The target is ribonuclease VapC from Prosthecobacter, and the binder is a nanobody.

Target sequence: MVLADTNVWVDFLKGKNSDQRLGQMLWAGEIVTHWIVIGELAVGGLANRGQFLSDLRELERVEAATERESLVLIENRKLYGRGIRWNDVQLLASCLIHHVPLWTHDRRLHDAAMELGCAWQG

Starting binder sequence: QVQLVEYGGGSVQAGGYLRLSCVASGSPFMSFSMGWYRQAPGKERELVASIFFFFLTFYADSVKGRFTISRDNAKNTVYLQMNSLKPEDTAVYYCAARRLPFRAFPYWGQGTQVTVSS

Backbone model:
């Protein structure tokens, strides 16, 4: 099971080659989602919005980390001052707590996930 | 349990088109994601296209832009429109259905032969 970050979804919806694996993994049931990723996609310009959001509701979700857990992660792992967003920290914290690899196309977030031992490397 | 029956296979010349359909029965169609696989002689079965419940689709690189998957939930049917057919598309095409949670094996149809002659 892998948590796909918002930019992985965006690249897939745009048809970029590097993201063809998302479709195969969706068919195999290997993709989980997160309420933050759903929210970020929902504020975007979506084709077939109602149908797409209905599909997202069918995916398993990683339980979101609490505010406290996320703030503790920032301090203990020194995730500040690195261009990592608050939403990114919540994904990292959720992935660490639930032992779910994070798949992202953002280099900075990927490097942080590698350091924390939760980066998806496939 | 679900039963899947494929229709629409046949022979066609290169550059032609075919439309496959797969009719599902025995379980609520809306509880399944649907897909098409193909198997050429001496090759492993490969996923050609899939459609999630409403919108999200996947296509193998070898068919992207030429094949279109769609589903009609009212008719319990999934379609594969195959355009610009090539001899390399010759295979037995299988309909597949996956129920949530996706940890179970797909249900399979019996397959339908597609032959594309040069």
């Amino acid at each position: 099971m892998v948590l796909a970050d918002t930019n992985v979804w965006v690249d897939f919806l745009k048809g970029k080659n590097s993201d063809q694996r998302l479709g195969q993994m969706l068919w195999a049931g290997e993709i989980v989602t997160h309420w933050i990723v759903i929210g970020e996609l929902a504020v975007g310009g979506l084709a077939n919005r109602g149908q797409f959001l209905s599909d997202l509701r069918e995916l398993e979700r990683v339980e979101a980390a609490t505010e406290r857990e996320s703030l503790v992660l920032i301090e203990n792992r020194k995730l500040y001052g690195r261009g990592i967003r608050w939403n990114d920290v919540q994904l990292l914290a959720s992935c660490l707590i639930h032992h779910v690899p994070l798949w992202t196309h953002d280099r900075r977030l990927h490097d942080a996930a590698m350091e924390l031992g939760c980066a998806w490397q496939g | 349990q679900v039963q899947l029956v494929e229709y629409g296979g046949g022979s066609v010349q290169a550059g032609g088109y075919l439309r496959l359909s797969c009719v599902a029965s025995g379980s609520p169609f809306m509880s399944f994601s649907m897909g098409w696989y193909r198997q050429a002689p001496g090759k492993e079965r490969e996923l050609v296209a899939s459609i999630f419940f409403f919108f999200l689709t996947f296509y193998a690189d070898s068919v992207k832009g030429r094949f279109t998957i769609s589903r009609d939930n009212a008719k319990n049917t999934v379609y594969l429109q195959m355009n610009s057919l090539k001899p390399e598309d010759t295979a037995v095409y299988y309909c597949a259905a996956r129920r949530l949670p996706f940890r179970a094996f797909p249900y399979w149809g019996q397959g339908t032969q597609v032959t594309v002659s040069s």

Every structure and every verdict below is computed, a judgment of how good the interface looks to a model, and none of it has been tested in the lab.

## F53L with P101G

Does pairing F53L with P101G leave the binder's affinity for the target intact? No, affinity is predicted to increase, and this design becomes the reference. Position 53 is in the binder's CDR2 loop, where Leu53 does what Phe53 did: it packs on the target's Glu58 and makes a backbone hydrogen bond to Asp55. Position 101, in CDR3, has no steady target contact before or after. The visible gains are nearby in CDR3, where binder Arg98 now reaches Ala28 and Arg103 reaches Met1 and Gly29, while Phe102 lets go of Gly29. The contacts don't show which mutation helps.

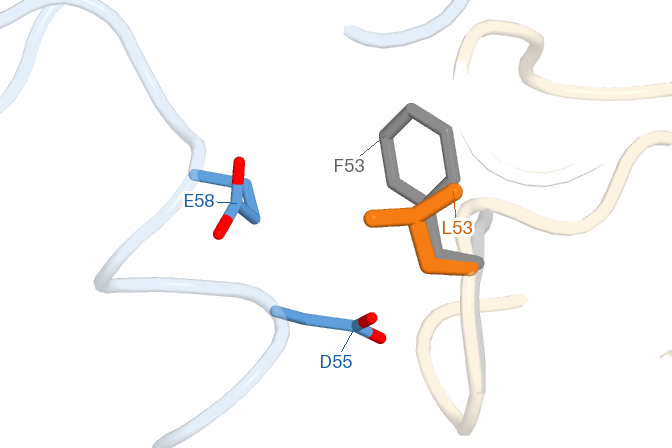
F53L on the binder beside Asp55 and Glu58 of the target, with the old side chain gray, the new one orange and target residues blue. Throughout, dashed lines are the polar contacts of just the one model drawn; some don't hold up in repeat predictions, and the text doesn't count them.

## F52R with Y59F

What is the verdict on F52R plus Y59F? Detrimental, by prediction, so the reference stays. In the reference, binder Phe52 (CDR2) packs on target residues Asp55, Glu58 and Leu59. Arg52 keeps only Leu59, and no salt bridge to the two acids appears. Position 59, also in CDR2, just grazes Gln20 either way. A likely reason is that a charged side chain is a poor replacement for a greasy ring against Leu59, though the two mutations were not tried separately.

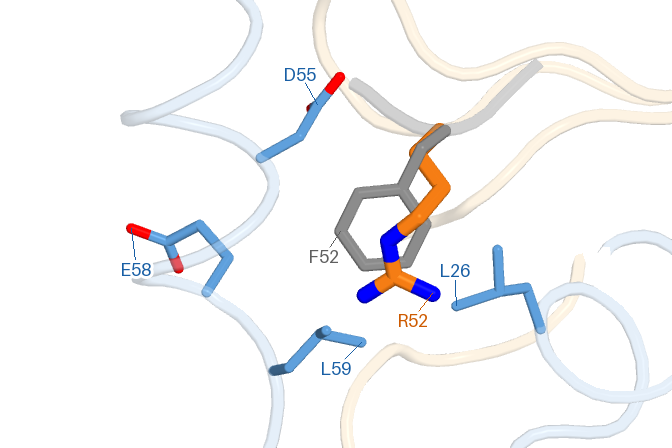
F52R on the binder, with Leu26, Asp55, Glu58 and Leu59 of the target.

## F52Y with R98Y

Does the binder hold the target better with F52Y and R98Y? No, it is predicted to do much worse, and the reference is unchanged. Tyr52 still packs on the target's Asp55 and Leu59 but loses Glu58. In CDR3, Arg98 had used its side chain to hydrogen-bond the backbone of Trp27; Tyr98 still packs on Trp27 and Ala28 without that bond. Binder Arg103 also loses Gly29. The missing bond may be part of the cost, but the share of each mutation is unknown.

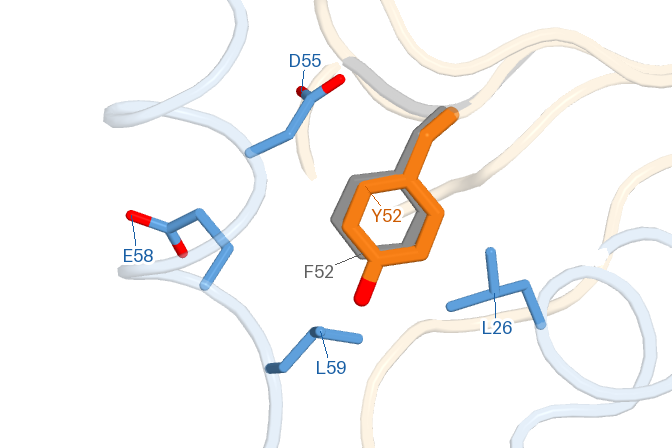
F52Y on the binder, with Leu26, Asp55, Glu58 and Leu59 of the target.

## G35Y, A96S, A97V and P106A

Tell me whether the design with G35Y, A96S, A97V and P106A gains or loses affinity for the target. It loses a great deal, according to the prediction, and the reference stays. All four positions lie near the target's Trp27: Ala96 (CDR3) packs on it, while Gly35 (CDR1), Ala97 and Pro106 (both CDR3) only brush it. The model finds no binding pose it trusts for the new design, so there are no new contacts to compare. Tyr is far bulkier than Gly, which may be hard to fit at position 35, but four changes came at once.

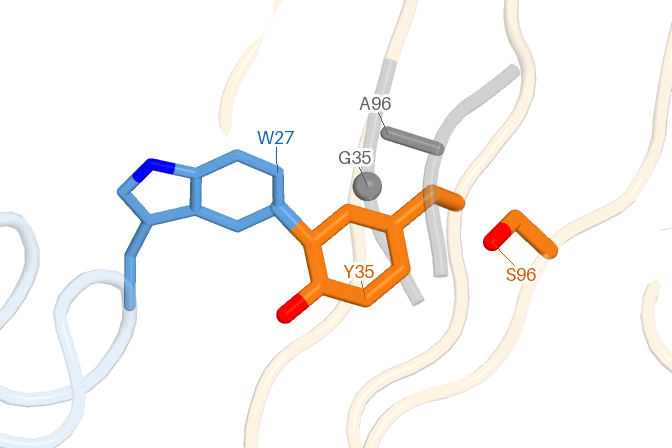
G35Y and A96S on the binder, near Trp27 of the target.

## G35L with A96L

Predict the consequence of G35L and A96L for target engagement. Probably much weaker engagement, so the reference is kept. Both positions again face the target's Trp27, Gly35 lightly and Ala96 with real packing. Once more the model cannot place the binder with confidence. Both mutations swap a small residue for a larger, greasy one, and crowding is a reasonable suspicion, though not one the contacts can confirm.

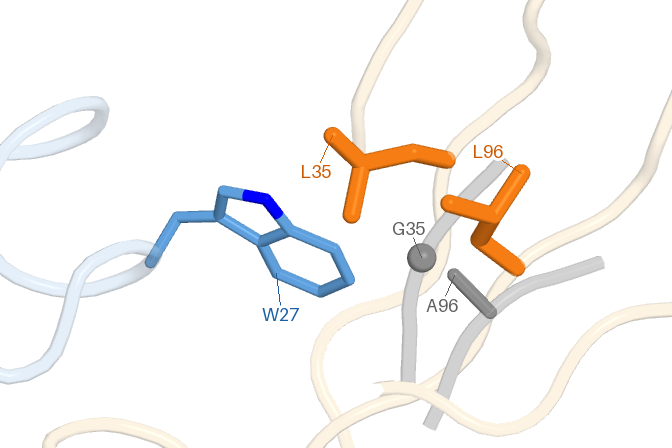
G35L and A96L on the binder, near Trp27 of the target.

## F54R with F55P

Do F54R and F55P leave affinity intact? No, affinity is predicted to drop sharply, and the reference stands. These neighbors in CDR2 each make a backbone hydrogen bond to the target's Asp55. Phe54 also packs on Gln51, Ser54 and Asp55, and Phe55 on Asn48, Gln51 and Phe52. The new design has no reliable pose. Proline stiffens the backbone, which could matter in a stretch that bonds through its backbone, but F54R may be just as much to blame.

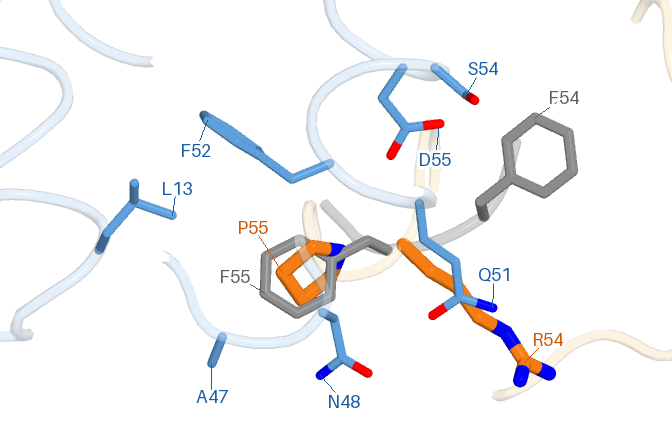
F54R and F55P, laid onto the earlier design's pose, with Leu13, Ala47, Asn48, Gln51, Phe52, Ser54 and Asp55 of the target.

## R98K with L100R

What is the verdict on R98K plus L100R? Beneficial, in the model's view, and this design becomes the reference. In CDR3, Lys98 keeps the side-chain hydrogen bond to the backbone of the target's Trp27 and its packing there, giving up only Ala28. Leu100 had no steady contact; Arg100 packs on Glu58 and forms a salt bridge with it. Some contacts go, including the Leu53 backbone bond to Asp55. Opposite charges meeting at Glu58 probably help, though the mutations arrived together.

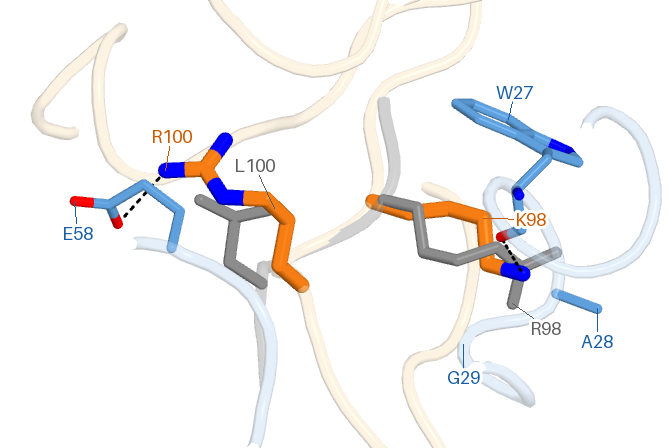
R98K and L100R on the binder, with Trp27, Ala28, Gly29 and Glu58 of the target.

## F55S, L56V, T57S and A97N

Does the binder bind better with F55S, L56V, T57S and A97N? No, much worse by prediction, and the reference stays. In CDR2, Phe55 had packed on the target's Leu13, Asn48, Gln51 and Phe52; Ser55 holds nothing steadily. Leu56 had packed on Trp9, Phe52 and Asp55, and Val56 touches only Phe12. Both backbone bonds to Asp55 disappear. Positions 57 and 97 made only light contact to begin with. The binder also shifts on the target. Smaller side chains at 55 and 56 probably fill less space, but the blame can't be divided.

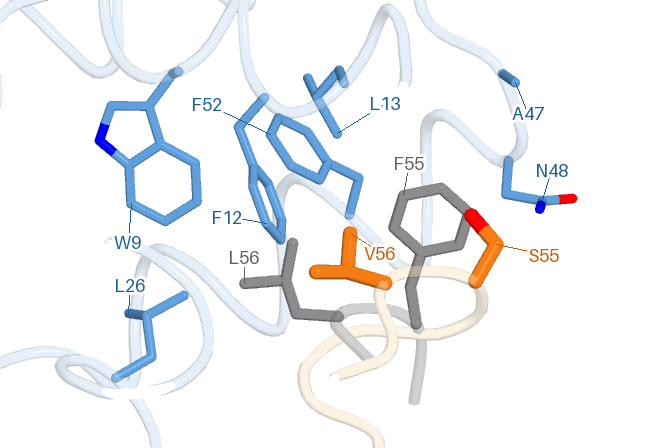
F55S and L56V on the binder, with Trp9, Phe12, Leu13, Leu26, Ala47, Asn48 and Phe52 of the target.

## F55L with F58I

Tell me whether the F55L and F58I design gains or loses affinity. It is predicted to lose a lot, leaving the reference in place. Leu55 keeps Asn48, Gln51 and the backbone bond to Asp55 on the target, but drops Leu13 and Phe52. Ile58, also in CDR2, keeps Gly23 and Gln24 and drops Gln20. Both mutations trade an aromatic ring for a smaller side chain, which may explain the direction; the lost contacts look modest for so large a fall.

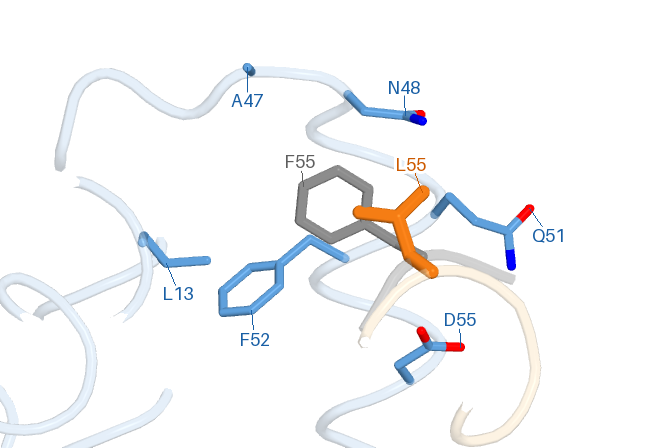
F55L on the binder, with Leu13, Ala47, Asn48, Gln51, Phe52 and Asp55 of the target.

## S33N with L56N

Predict the consequence of S33N and L56N for target engagement. Probably far weaker engagement, and the reference holds. Ser33, in CDR1, packs on the target's Trp27. Leu56, in CDR2, packs on Trp9, Phe52 and Asp55 and makes a backbone hydrogen bond to Asp55. With both changed to Asn, the model settles on no dependable pose, so the contacts cannot say which change does the damage.

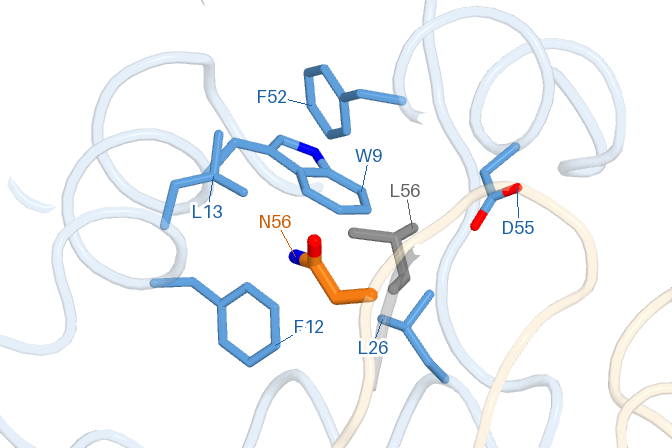
L56N, laid onto the earlier design's pose, with Trp9, Phe12, Leu13, Leu26, Phe52 and Asp55 of the target.

## L53T, L56N, T57A and F58Y

Is affinity intact after L53T, L56N, T57A and F58Y? No, a large drop is predicted, and the reference is kept. The binder shifts, and several new contacts look attractive. The Thr53 side chain hydrogen-bonds Asp55 on the target, and the Asn56 side chain bonds the backbone of Phe12. Tyr58 packs where Phe58 did, on Gln20, Gly23 and Gln24. Against that, binder Phe52 trades Asp55, Glu58 and Leu59 for Leu26, and Ala57 loses a light touch on Phe12. These contacts don't explain so large a fall.

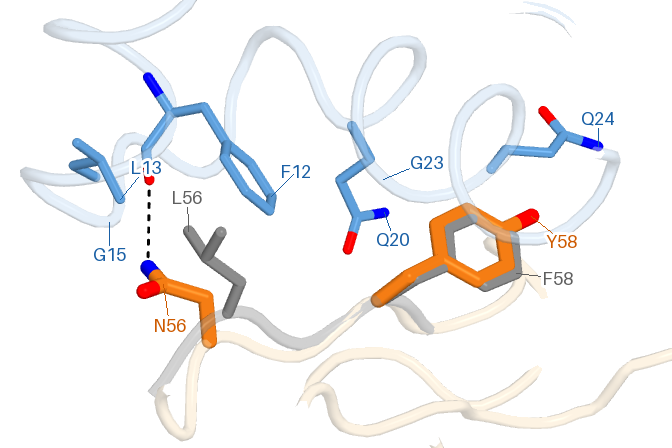
L56N and F58Y, with the old binder laid onto the new pose, and Phe12, Leu13, Gly15, Gln20, Gly23 and Gln24 of the target.

## F55Y with F58Y

What is the verdict on F55Y plus F58Y? Neutral, the model predicts, so the reference does not change. Tyr55 loses Leu13 on the target but keeps Asn48, Gln51, Phe52 and the backbone bond to Asp55. Tyr58 gives up Gln20 and gains a hydrogen bond to Gln24. Tyrosine keeps the aromatic ring and adds a polar group, which probably explains why so little changes.

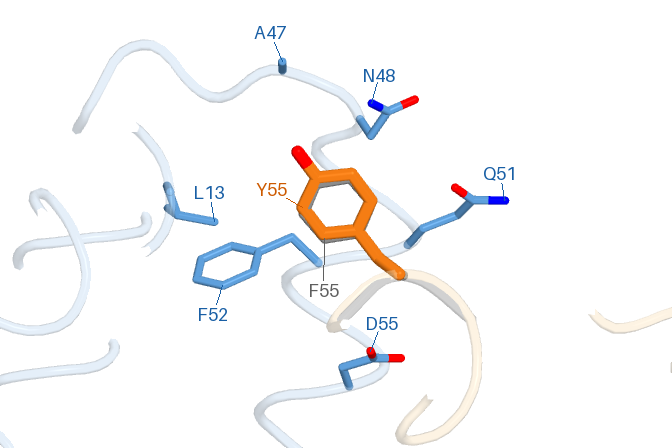
F55Y on the binder, with Leu13, Ala47, Asn48, Gln51, Phe52 and Asp55 of the target.

## F55G with F58Y

Does the binder do better with F55G and F58Y? No, much worse by prediction, and the reference stays. Gly55 keeps its backbone bond to the target's Asp55 but loses all the packing Phe55 had. Tyr58 holds Gly23 and Gln24 and swaps Gln20 for Phe12. The previous design differs from this one only at position 55, so with Tyr58 in place, Gly55 is predicted to be far worse than Tyr55. The absent side chain is the likely reason.

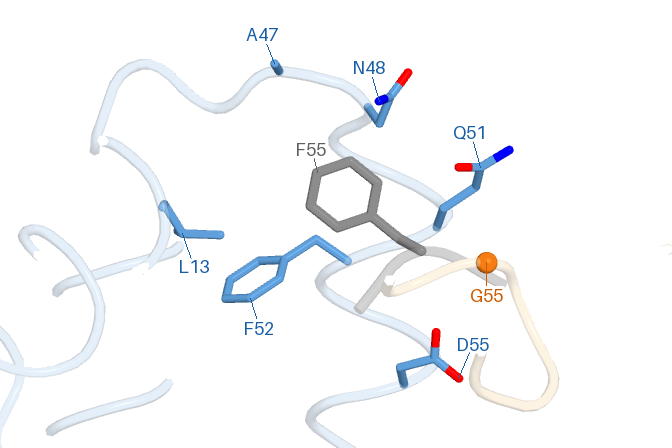
F55G on the binder, with Leu13, Ala47, Asn48, Gln51, Phe52 and Asp55 of the target.

## L53T, F55G, L56N and F102L

Tell me whether the design with L53T, F55G, L56N and F102L gains or loses affinity. It is predicted to gain, and it becomes the reference. The binder shifts on the target. The Thr53 side chain hydrogen-bonds Asp55, and the Asn56 side chain bonds the backbone of Phe12 while packing on Phe12 and Leu13. Gly55 touches nothing steadily. Phe52 moves from Asp55, Glu58 and Leu59 to Phe12, Gly23 and Leu26, and in CDR3 Leu102 leaves Met1 for Leu26. The greasier surroundings of Phe52 may help, but the four mutations can't be separated.

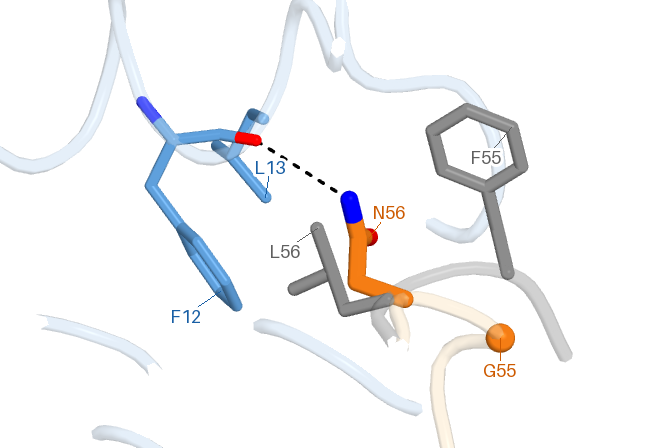
F55G and L56N, with the old binder laid onto the new pose, and Phe12 and Leu13 of the target.

## F58L, K98I, R100A and G101S

Predict the consequence of F58L, K98I, R100A and G101S for target engagement. Probably weaker engagement, so the reference stays. Arg100 had a salt bridge with the target's Asp55 and hydrogen bonds to Gln51 and Ser54; Ala100 only packs on Asp55. Ile98 still packs on Trp27 but loses the bond to its backbone. Leu58 keeps all of Phe58's contacts, and Ser101 gains packing on Glu58. Losing two positive charges beside an acidic patch is a plausible cause.

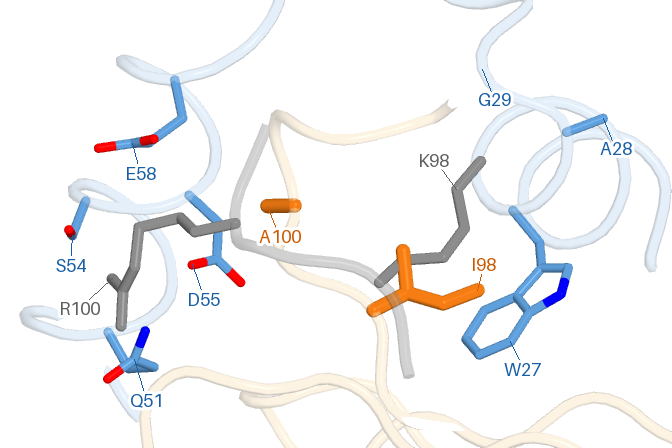
K98I and R100A on the binder, with Trp27, Ala28, Gly29, Gln51, Ser54, Asp55 and Glu58 of the target.

## G35I with N56S

Do G35I and N56S leave affinity intact? No, a large drop is predicted, and the reference holds. Gly35 only brushes the target's Trp27, while the Asn56 side chain bonds the backbone of Phe12 and packs on Phe12 and Leu13. The model gives no trustworthy pose for the new design. Bulk at position 35 is again a suspect, but the shorter Ser56 could contribute too.

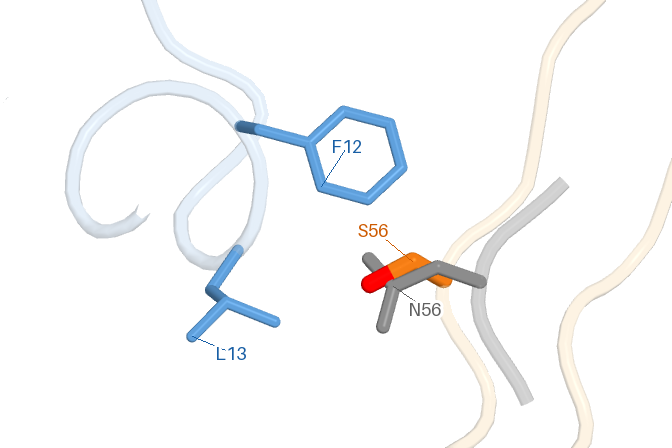
N56S on the binder, with Phe12 and Leu13 of the target.

## G35L with K98M

What is the verdict on G35L plus K98M? Strongly detrimental, by prediction, and the reference is unchanged. Lys98 bonds the backbone of the target's Trp27 through its side chain, and Met, which has no charge, is a poor substitute for that. Leu35 adds bulk where Gly35 sat lightly against the same Trp27. No convincing pose emerges, so the two effects can't be told apart.

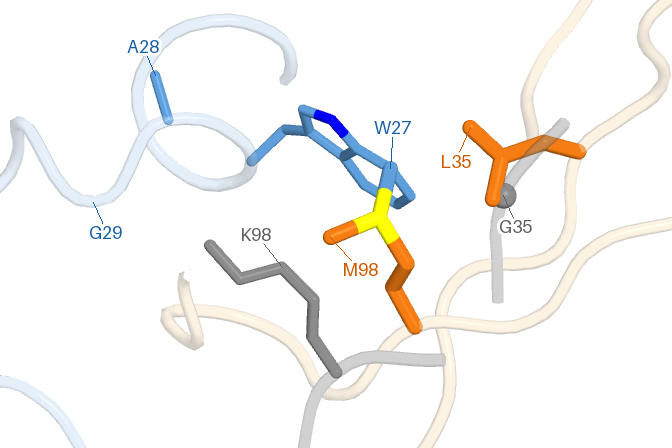
G35L and K98M on the binder, with Trp27, Ala28 and Gly29 of the target.

## The best design

The best design overall is the one that introduced L53T, F55G, L56N and F102L, on top of the earlier P101G, R98K and L100R. It is predicted to be far better than the starting binder.

Final binder sequence: QVQLVEYGGGSVQAGGYLRLSCVASGSPFMSFSMGWYRQAPGKERELVASIFTFGNTFYADSVKGRFTISRDNAKNTVYLQMNSLKPEDTAVYYCAAKRRGLRAFPYWGQGTQVTVSS

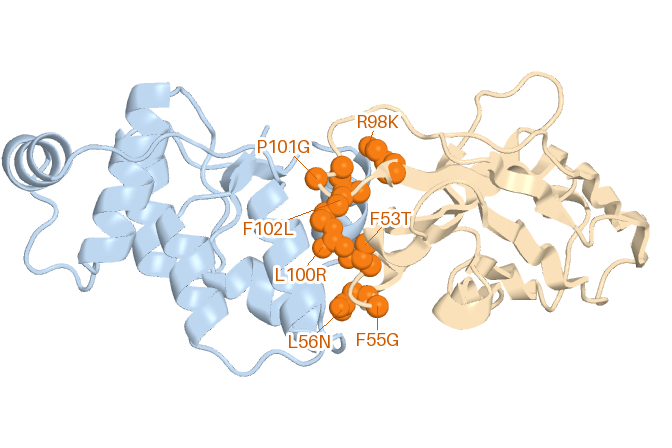
The whole final complex, with the target pale blue, the binder pale orange and the side chains that differ from the start shown as orange spheres.

## What this target wants from a binder

The predictions favor a binder that surrounds the target's Trp27 and reaches across to its acidic residues. Ser33, Tyr37, Leu47 and Ser50 of the binder all pack on that tryptophan. Position 98 wants a positive side chain that can bond the Trp27 backbone: Arg and Lys both do, while the designs with Tyr, Ile or Met there all fall, each alongside other mutations. Position 100 favors Arg, facing Asp55 and Glu58.

In CDR2, Phe suits position 52, since the Arg and Tyr designs both lose ground. An aromatic looks safest at 58, where Tyr can be tolerated and the Ile and Leu designs do worse, though never tested alone. Position 53 accepts Leu, and Thr appears in the best design.

Positions 55 and 56 depend on how the binder sits. In the earlier pose, an aromatic at 55 is favored over Gly; in the shifted pose of the best design, Gly55 and Asn56 work together with their companions. Asn56 also appears in two failed designs, so it is no remedy by itself.

What to avoid, as far as the predictions go, is bulk at position 35, where every design with Tyr, Leu or Ile fails badly, always with a companion mutation. Changes at Ala96 and the F54R and F55P pair look risky too, with the same doubt about which mutation is at fault.